Target, the nucleoid-associated protein Tmel_0542 from Thermosipho melanesiensis: MKKLKSFGGKNLGGKSMNQLQKLQEEMQKKLQEVEEGFSNVEVDVSVGGGAIKIFATADRKVKDIEIDEDLLEDTETLNDLLIAGINELMEKIEKIREEEMAKITQNFLPF

Starting antibody Fv, with VH and VL each numbered sequentially: VH: EVQLVQSGAEVKKPGSSVKVSCKASGGTFNDYTISWVRQAPGQGLEWMGGIILKFDIANYAQKFQGRVTITADESTSTAYMELSSLRSEDTAVYYCARRRFGTDDGVDSWGQGTLVTVSS VL: NFMLTQPHSVSESPGKTVTISCTRSSGDIKGYNTYWYQQRPGSAPTTVIYRDDERRSGVPDRFSGSIDSSSNSASLTISGLKTEDEADYYCQSLDLSILHNVFGGGTKLTVL

Modelled complex:
């Protein structure tokens, strides 16, 4: 969940903290709507030169894993590549989520 | 079909202040943000700040923090930008621009510009 | 803090295609909306492109915007150039770290 605290401190003129809180509430409502759409955003990673491929959606749900059959007889390499693939997938998902939410946040700023 | 009409040109001395107005027509005033952008002679565009009209919240570029004040009056559908402690480098055309709050339809109108000349 | 870098000028003949680049110095460009404005001499700017690739109402379809993640840049492409396209063009994006808008330095398009 992206924090609304990206407003510069002294840059926020206006009436009161109550109005800033109302702005934050409208932004959070819109961000929640975007959150619900991440189940439709596909993400994948490939590691080991294609030996393992992992398919997911941006709501952090893994959908499929493809493993090269040659790896099934080398459990140490299999484990290492799975760890690398899962970590890369997690980073890729978080980047996509941050990018989409930042774009929504921009609509709640002047210009 | 939206009009932003700005106040007329001004000539100011260093150290003084200027207050430029921007009267909006078309749409509901509080559905928008209004930003202020300036352009020195022969130079590019520079964002100074803007106001979220619905909440009366202003945001300023760091360069102008402490010298610029952006306000609005819903009853007259007018936004204001006041720049204080004027210097010769503040000589520029000052534009207001309007965008719908909460969605991204882009800036839908620009004012005609207000030339502010600061000379000794 | 970031900068948007544009070429100072570009020129091309009527009927041809020109592309004006806008390179973001930091932050992944995919996480921000990029906008394009046209400014004819003596006039206020007008919006050409919003949200990376959306044309403002009334803008001819020969104007298009695009994003290239590999170079971290946006582009404004004008095909079928006309003499009336001669203007200054500015890109603009938001800096979320300081909550303010940044314009590129502007590109003067000459149609020869």
């Amino acid at each position: 969940m992206k924090k609304l605290k990206s407003f510069g401190g002294k840059n926020l003129g206006g009436k009161s903290m109550n109005q800033l809180q109302k702005l934050q509430e409208e932004m959070q409502k819109k961000l929640q709507e975007v959150e619900e759409g991440f189940s439709n955003v596909e993400v994948d990673v490939s590691v080991g030169g294609g030996a393992i491929k992992i398919f997911a959606t941006a709501d952090r749900k893994v959908k499929d894993i493809e493993i090269d059959e040659d790896l099934l007889e080398d459990t140490e390499t299999l484990n290492d590549l799975l760890i690398a693939g899962i970590n890369e997938l997690m980073e890729k998902i978080e980047k996509i989520r941050e990018e989409e939410m930042a774009k929504i946040t921009q609509n709640f700023l002047p210009f | 079909e939206v009009q932003l009409v700005q106040s007329g040109a001004e000539v100011k001395k260093p150290g003084s202040s200027v207050k430029v107005s921007c009267k909006a027509s078309g749409g509901t005033f509080n559905d928008y943000t209004i930003s202020w952008v300036r352009q020195a002679p022969g130079q590019g565009l520079e964002w100074m700040g803007g106001i979220i009209l619905k909440f009366d919240i202003a945001n300023y570029a760091q360069k102008f923090q402490g010298r610029v004040t952006i306000t609005a009056d819903e009853s007259t559908s007018t936004a204001y930008m006041e720049l204080s402690s004027l210097r010769s480098e503040d000589t520029a055309v000052y534009y207001c621009a309007r965008r719908r709050f909460g969605t991204d339809d882009g800036v839908d109108s620009w004012g005609q510009g207000t030339l502010v000349t600061v000379s000794s | 803090n970031f900068m948007l870098t544009q070429p100072h000028s570009v020129s091309e003949s009527p009927g041809k295609t020109v592309t004006i680049s806008c390179t973001r110095s930091s932050g992944d460009i995919k996480g921000y909306n990029t906008y394009w404005y046209q400014q004819r001499p003596g006039s206020a700017p007008t919006t050409v492109i919003y949200r990376d690739d959306e044309r403002r109402s009334g803008v001819p379809d020969r104007f298009s915007g695009s994003i290239d993640s590999s170079s971290n840049s946006a582009s404004l492409t004008i095909s079928g150039l006309k003499t009336e396209d001669e203007a200054d063009y500015y890109c603009q994006s938001l800096d979320l770290s300081i909550l303010h808008n940044v314009f590129g330095g502007g590109t003067k398009l000459t149609v020869l």

All structures and effects here are computed rather than measured, and come from comparing predicted interfaces.

## Candidate 1

VH T33V + VH F55Y + VL K30G is predicted to be beneficial and becomes the parent. In CDR-H2, VH Tyr55 still lies against target Gln19, Lys22 and Leu23, and now hydrogen-bonds to Glu26, which a phenylalanine side chain cannot do. In CDR-H1, VH Val33 keeps target Pro110 but gives up a hydrogen bond to the Phe111 backbone. VL Gly30 loses contact with target Glu99 and retains its backbone bond to Lys103. The new hydroxyl may explain the gain, but no substitution is isolated.

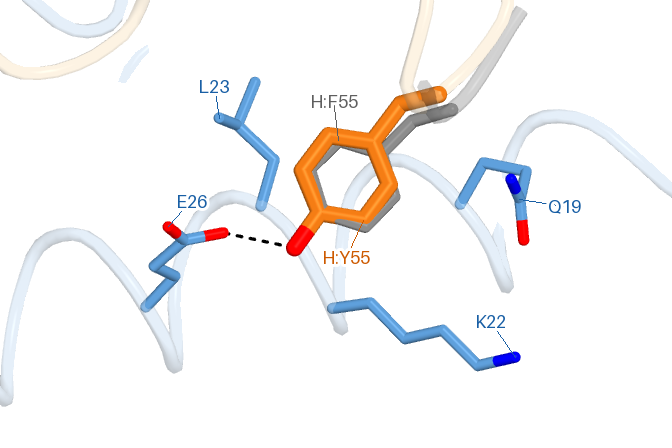
VH F55Y beside target Gln19, Lys22, Leu23 and Glu26, with the old side chain gray, the new one orange and target residues blue. The close-ups each come from a single predicted structure, whose polar contacts are dashed; the text goes by what most predictions agree on, which may be fewer bonds.

## Candidate 2

VH V33T + VL L94V is predicted to be neutral, so the parent stays. VH Thr33 touches target Pro110 and Phe111 without recovering its earlier hydrogen bond. In CDR-L3, VL Val94 reaches target Gln106 and Phe111 just as leucine does, suggesting that a shorter aliphatic side chain suffices.

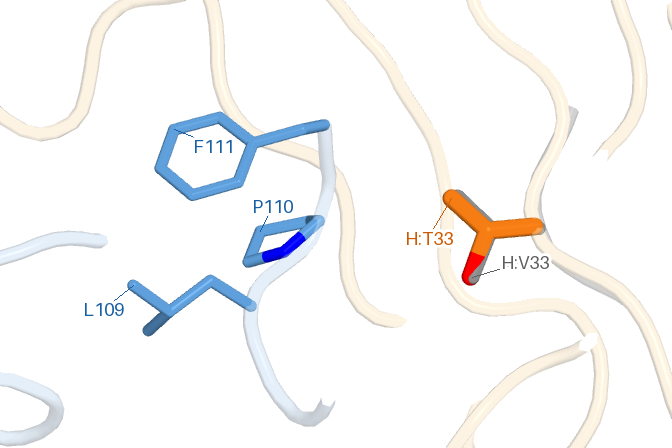
VH V33T with target Leu109, Pro110 and Phe111.

## Candidate 3

The CDR-L1 pair VL G31L + VL N33Y is predicted to be neutral and is not kept. VL Leu31 trades glycine's backbone bond to target Gln106 for contact with Glu98, Glu99 and Ala102 along the helix. VL Tyr33 preserves asparagine's interactions and also leans against target Gln106. The gains and losses may cancel.

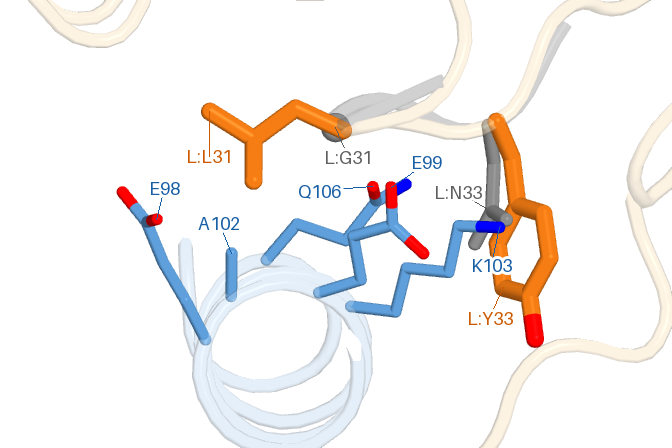
VL G31L + VL N33Y with target Glu98, Glu99, Ala102, Lys103 and Gln106.

## Candidate 4

For VL G31K + VL N101A the prediction is neutral, and the parent stands. VL Lys31 keeps the backbone bond to target Gln106 and lies along Glu99 and Ala102, but forms no salt bridge despite the acidic surroundings. In CDR-L3, the small VL Ala101 only grazes target Phe111, where asparagine makes fuller contact.

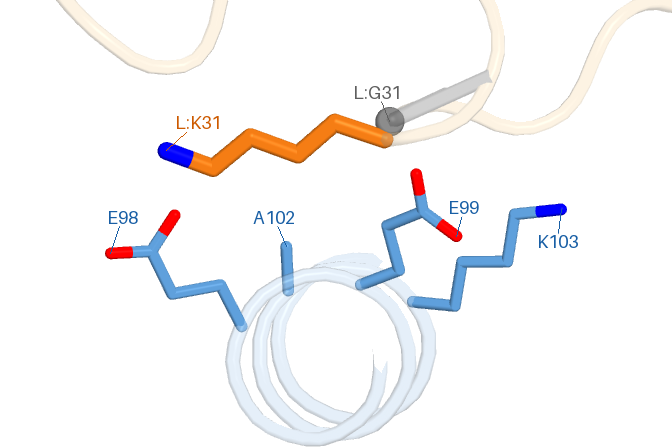
VL G31K near target Glu98, Glu99, Ala102 and Lys103.

## Candidate 5

VH V33D + VH T103S + VL L96N is predicted to be neutral and is set aside. VH Asp33 contacts target Phe111 instead of Pro110, while VH Ser103, like threonine, hardly reaches target Asn107. The polar VL Asn96 loses leucine's contact with target Gln106. Elsewhere, target Phe111 gains interactions with VH and loses some with VL, which may even out.

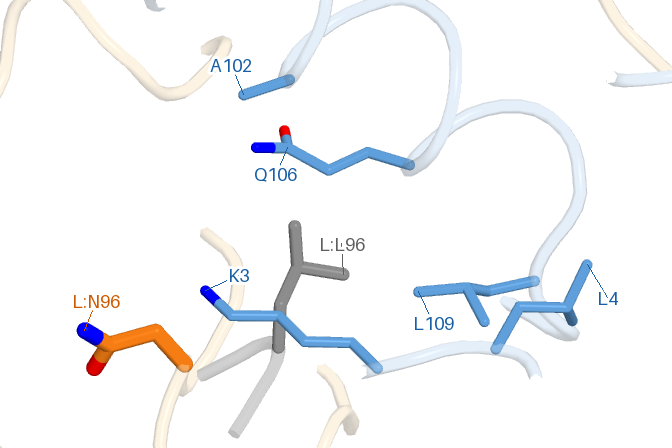
VL L96N with target Lys3, Leu4, Ala102, Gln106 and Leu109.

## Candidate 6

A neutral effect is predicted for VH F101M + VL L94M, leaving the parent unchanged. In CDR-H3, the ring of VH Phe101 spans target Leu23, Glu26 and Phe108, whereas methionine reaches only Phe108. VL Met94 keeps target Gln106 and Phe111. New CDR-H2 contacts with target Leu12 and Lys15 may offset both the missing ring and a lost salt bridge between VL Asp52 and target Lys103.

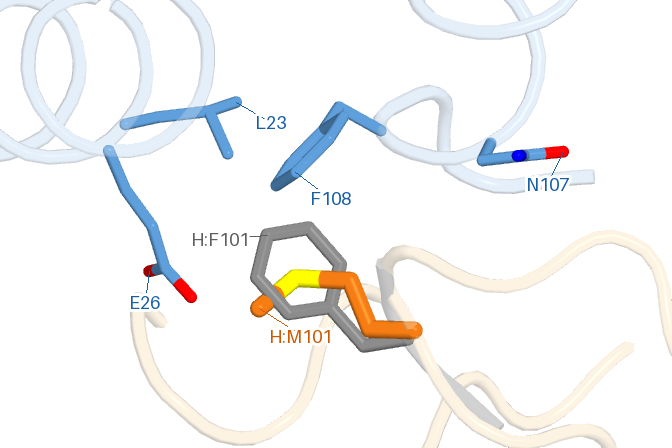
VH F101M among target Leu23, Glu26, Asn107 and Phe108.

## Candidate 7

VH I52M + VL G31W is predicted to be strongly deleterious and is dropped. The substituted residues' own contacts do not explain this. VH Met52 keeps target Leu23, Leu109 and Pro110, and VL Trp31 adds target Glu98, Glu99 and Ala102 while retaining the Gln106 bond. However, VH Ile57 leaves target Leu20 and Leu23 for Leu12 and Lys15. Either the loss of isoleucine's branched shape or the bulk of tryptophan might shift CDR-H2 on this hydrophobic patch.

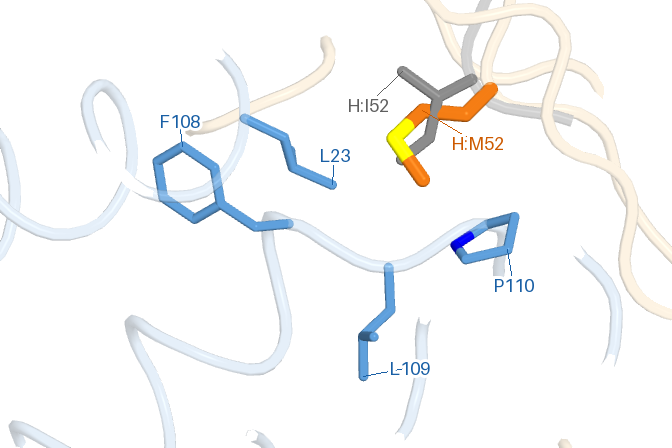
VH I52M with target Leu23, Phe108, Leu109 and Pro110.

## Candidate 8

VH V33T + VH D105L + VL G31L is predicted to be deleterious, so the parent remains. VH Thr33 and VL Leu31 make the contacts seen in candidates 2 and 3, both neutral. Suspicion therefore falls on VH D105L or the combination, although neither residue at VH 105 steadily contacts the target. The effect may be indirect: VL Asp28 loses its salt bridge to target Lys95, and VL Gly30 its backbone bond to target Lys103.

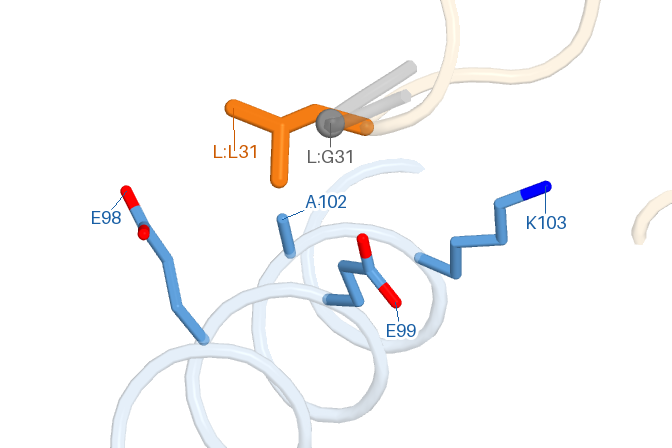
VL G31L beside target Glu98, Glu99, Ala102 and Lys103.

## Candidate 9

The prediction for VH I57T + VH D104R + VL L96R is strongly deleterious, and none is kept. The complex cannot be modelled reliably, so the new contacts are unknown. In the parent, VH Ile57 sits among target Phe7, Gln19, Leu20 and Leu23, VH Asp104 skims target Asn107, and VL Leu96 meets target Gln106. Threonine may cover the hydrophobic patch poorly, and two arginines may be hard to accommodate.

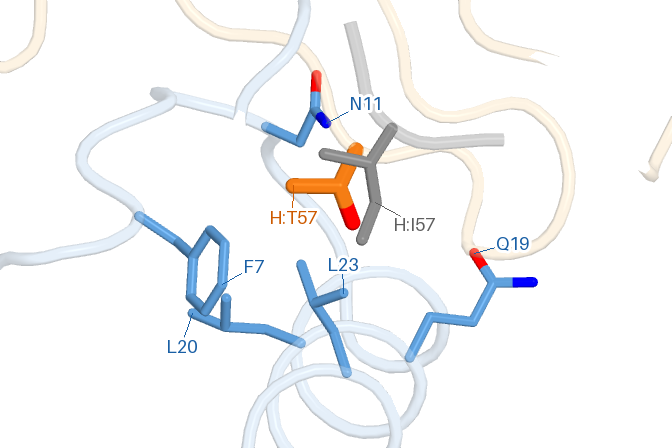
VH I57T with target Phe7, Asn11, Gln19, Leu20 and Leu23.

## Candidate 10

VH D104P + VL Y32T + VL N33Y is predicted to be neutral and is not carried forward. VH Pro104 meets target Asn107 more fully than aspartate does. VL Thr32 stays as marginal to target Lys103 and Gln106 as tyrosine, and VL Tyr33 reproduces asparagine's contacts with both. Loss of the VL Asp52 salt bridge to target Lys103 may cancel any gain.

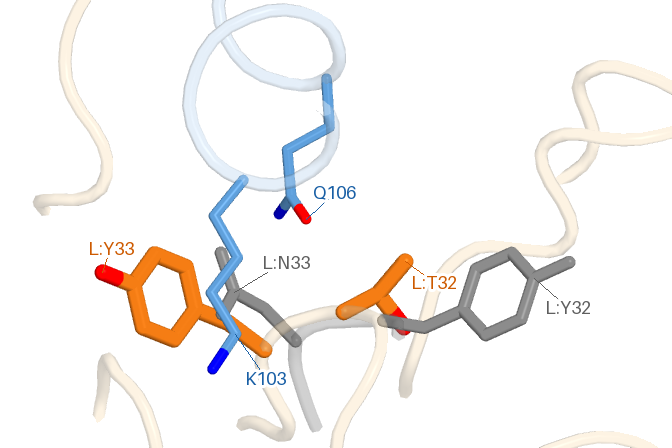
VL Y32T + VL N33Y near target Lys103 and Gln106.

## Candidate 11

With VL N33Y + VL N101A the predicted effect is neutral, and the parent holds. VL Tyr33 rests against target Lys103 but lacks the backbone bond to Gln106, and VL Ala101 again falls almost short of target Phe111. The VL Asp52 salt bridge also disappears. Added CDR-H2 contacts with target Leu12, Gly13 and Lys15 may compensate.

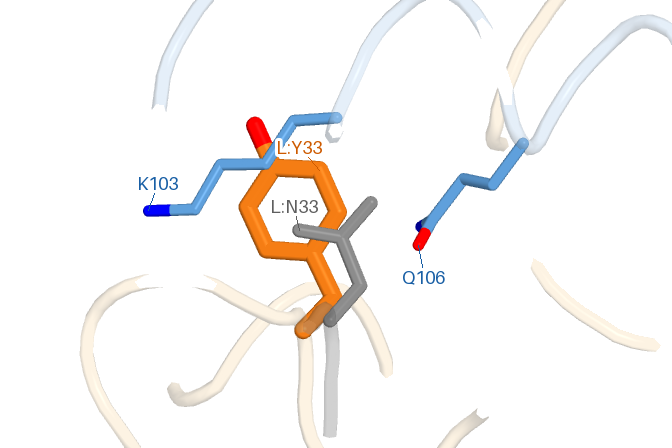
VL N33Y with target Lys103 and Gln106.

## Candidate 12

In CDR-H3, VH R99Y + VH T103Y is predicted to be neutral and is not adopted. VH Arg99 hydrogen-bonds to the target backbone at Asn107, Leu109 and Phe111. Tyrosine keeps the Leu109 and Phe111 bonds and also lies against Phe111, suggesting that hydrogen bonding matters more here than charge. VH Tyr103, despite its size, only brushes target Asn107, as threonine does.

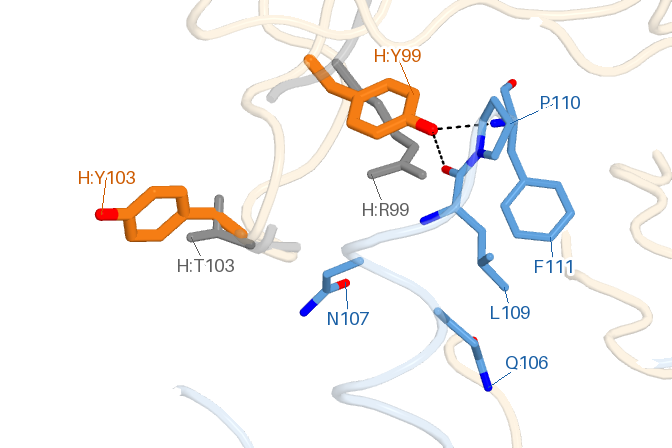
VH R99Y + VH T103Y with target Gln106, Asn107, Leu109, Pro110 and Phe111.

## Candidate 13

VL G31L + VL Y32T is predicted to be slightly beneficial and becomes the parent. VL Leu31 again exchanges the backbone bond to target Gln106 for contact with Glu98, Glu99 and Ala102, where it can cover alanine's methyl and the glutamates' aliphatic stems. VL Thr32 remains peripheral to target Lys103 and Gln106. Neither substitution brings a gain in its earlier combinations, so the benefit seems to depend on context.

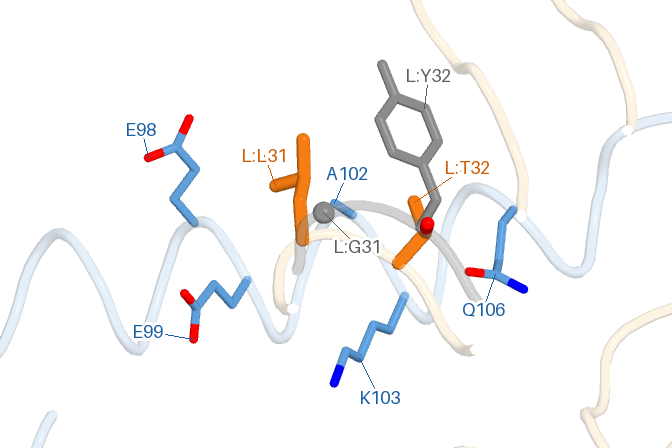
VL G31L + VL Y32T with target Glu98, Glu99, Ala102, Lys103 and Gln106.

## Candidate 14

A slightly beneficial effect is predicted for VL L94V + VL N101S, and both are carried forward. The smaller residues keep their predecessors' partners: target Gln106 and Phe111 for VL Val94, and target Phe111 for VL Ser101. VH Arg99 regains bonds to the target backbone at Asn107 and Phe111. Trimming CDR-L3 may let the target's C-terminus settle better between VH and VL.

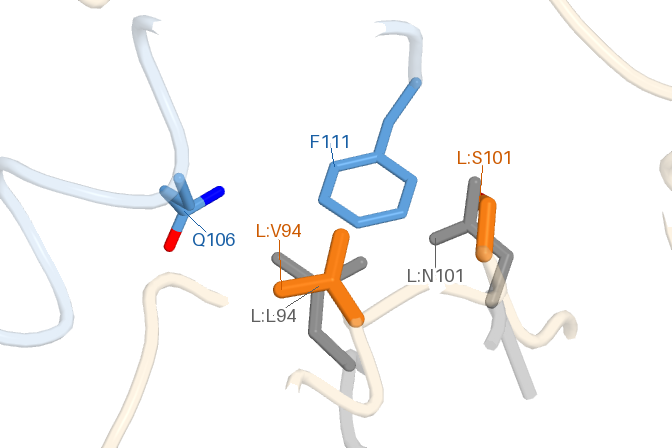
VL L94V + VL N101S beside target Gln106 and Phe111.

## Candidate 15

Against this parent, VL N33Y + VL L99T is predicted to be neutral and is not kept. VL Tyr33 preserves the interactions with target Lys103 and Gln106. VL Thr99 keeps leucine's contacts with target Phe7 and Phe111 and adds Leu109. VH Arg99 loses the bonds it has just regained, possibly offsetting the added contact.

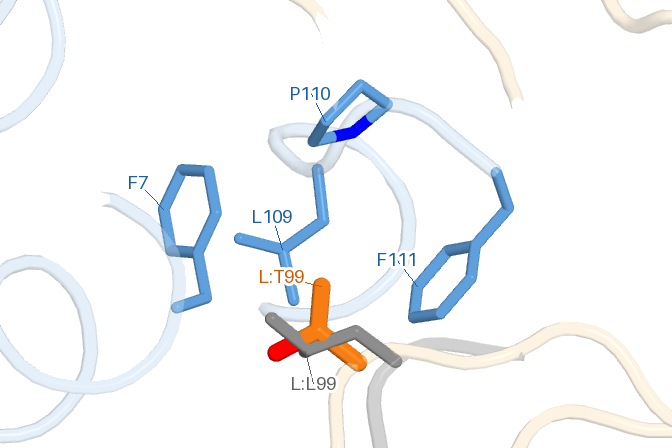
VL L99T with target Phe7, Leu109, Pro110 and Phe111.

## Candidate 16

VH D56S + VH G102Y is predicted to be deleterious and is discarded. VH Ser56 contacts target Lys15 more closely than aspartate does, but lacks the complementary charge. VH Tyr102 retains a backbone bond to target Asn107 and adds contact with Glu26, Lys30 and Phe108. Meanwhile VH Arg99 loses its bond to target Asn107, and VL Asp28 its salt bridge to target Lys95. A ring in place of glycine may distort the fit, though its effect is not isolated.

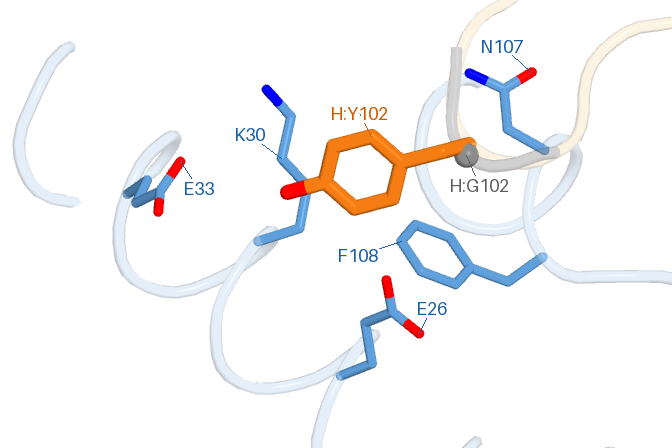
VH G102Y among target Glu26, Lys30, Glu33, Asn107 and Phe108.

## Candidate 17

VH A58W + VL S101F is predicted to be neutral, and the parent is retained. Where alanine scarcely meets the target, VH Trp58 contacts target Met1, Gly13, Gly14 and Lys15, with a backbone bond to Gly13. VL Phe101 touches target Phe111 as serine does, but VH Ser35 and VL Leu96 lose their hold on that residue. Gains near the target's N-terminus may be balanced by losses at its C-terminus.

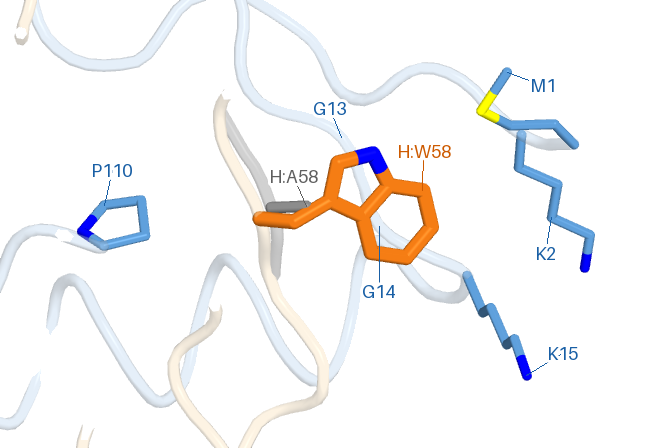
VH A58W with target Met1, Lys2, Gly13, Gly14, Lys15 and Pro110.

## Best design

Candidate 14 ranks highest, carrying VH T33V + F55Y and VL K30G + G31L + Y32T + L94V + N101S. Together these are predicted to be strongly beneficial relative to the start, with moderate confidence in the modelled interface.

Final sequence: VH: EVQLVQSGAEVKKPGSSVKVSCKASGGTFNDYVISWVRQAPGQGLEWMGGIILKYDIANYAQKFQGRVTITADESTSTAYMELSSLRSEDTAVYYCARRRFGTDDGVDSWGQGTLVTVSS VL: NFMLTQPHSVSESPGKTVTISCTRSSGDIGLTNTYWYQQRPGSAPTTVIYRDDERRSGVPDRFSGSIDSSSNSASLTISGLKTEDEADYYCQSVDLSILHSVFGGGTKLTVL

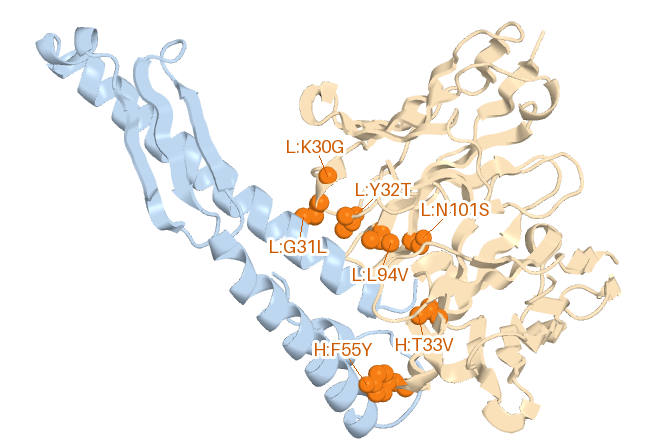
The final complex, with the target pale blue, the binder pale orange and side chains that differ from the start as orange spheres.

## What the predictions favor

The predictions favor enclosing the target's C-terminal Pro110 and Phe111 with mostly hydrophobic residues: VH Val33, Trp47 and Ile52, and VL Val94, Leu96 and Leu99. Pairing VL Val94 with VL Ser101 gives a slight edge. The target backbone here suits hydrogen-bond donors such as VH Ser35 and VH Arg99, with tyrosine tolerated in place of the arginine.

On the target helix around Leu20 and Leu23, the favored residues are branched aliphatics at VH 52 and 57 and an aromatic at VH 55, with VH Tyr55 and Lys54 engaging target Glu26. Along the later helix, they are VL Leu31 over target Ala102, accompanied by VL Thr32, and the acidic VL Asp28 and Asp52 opposite target Lys95 and Lys103.

The combinations to avoid are those of candidates 7, 8, 9 and 16, which replace a CDR-H2 isoleucine or put leucine at VH 105 or tyrosine at VH 102, although no single substitution is shown to be responsible. Extra contact from a large aromatic brings no predicted gain in the combinations where established interactions give way.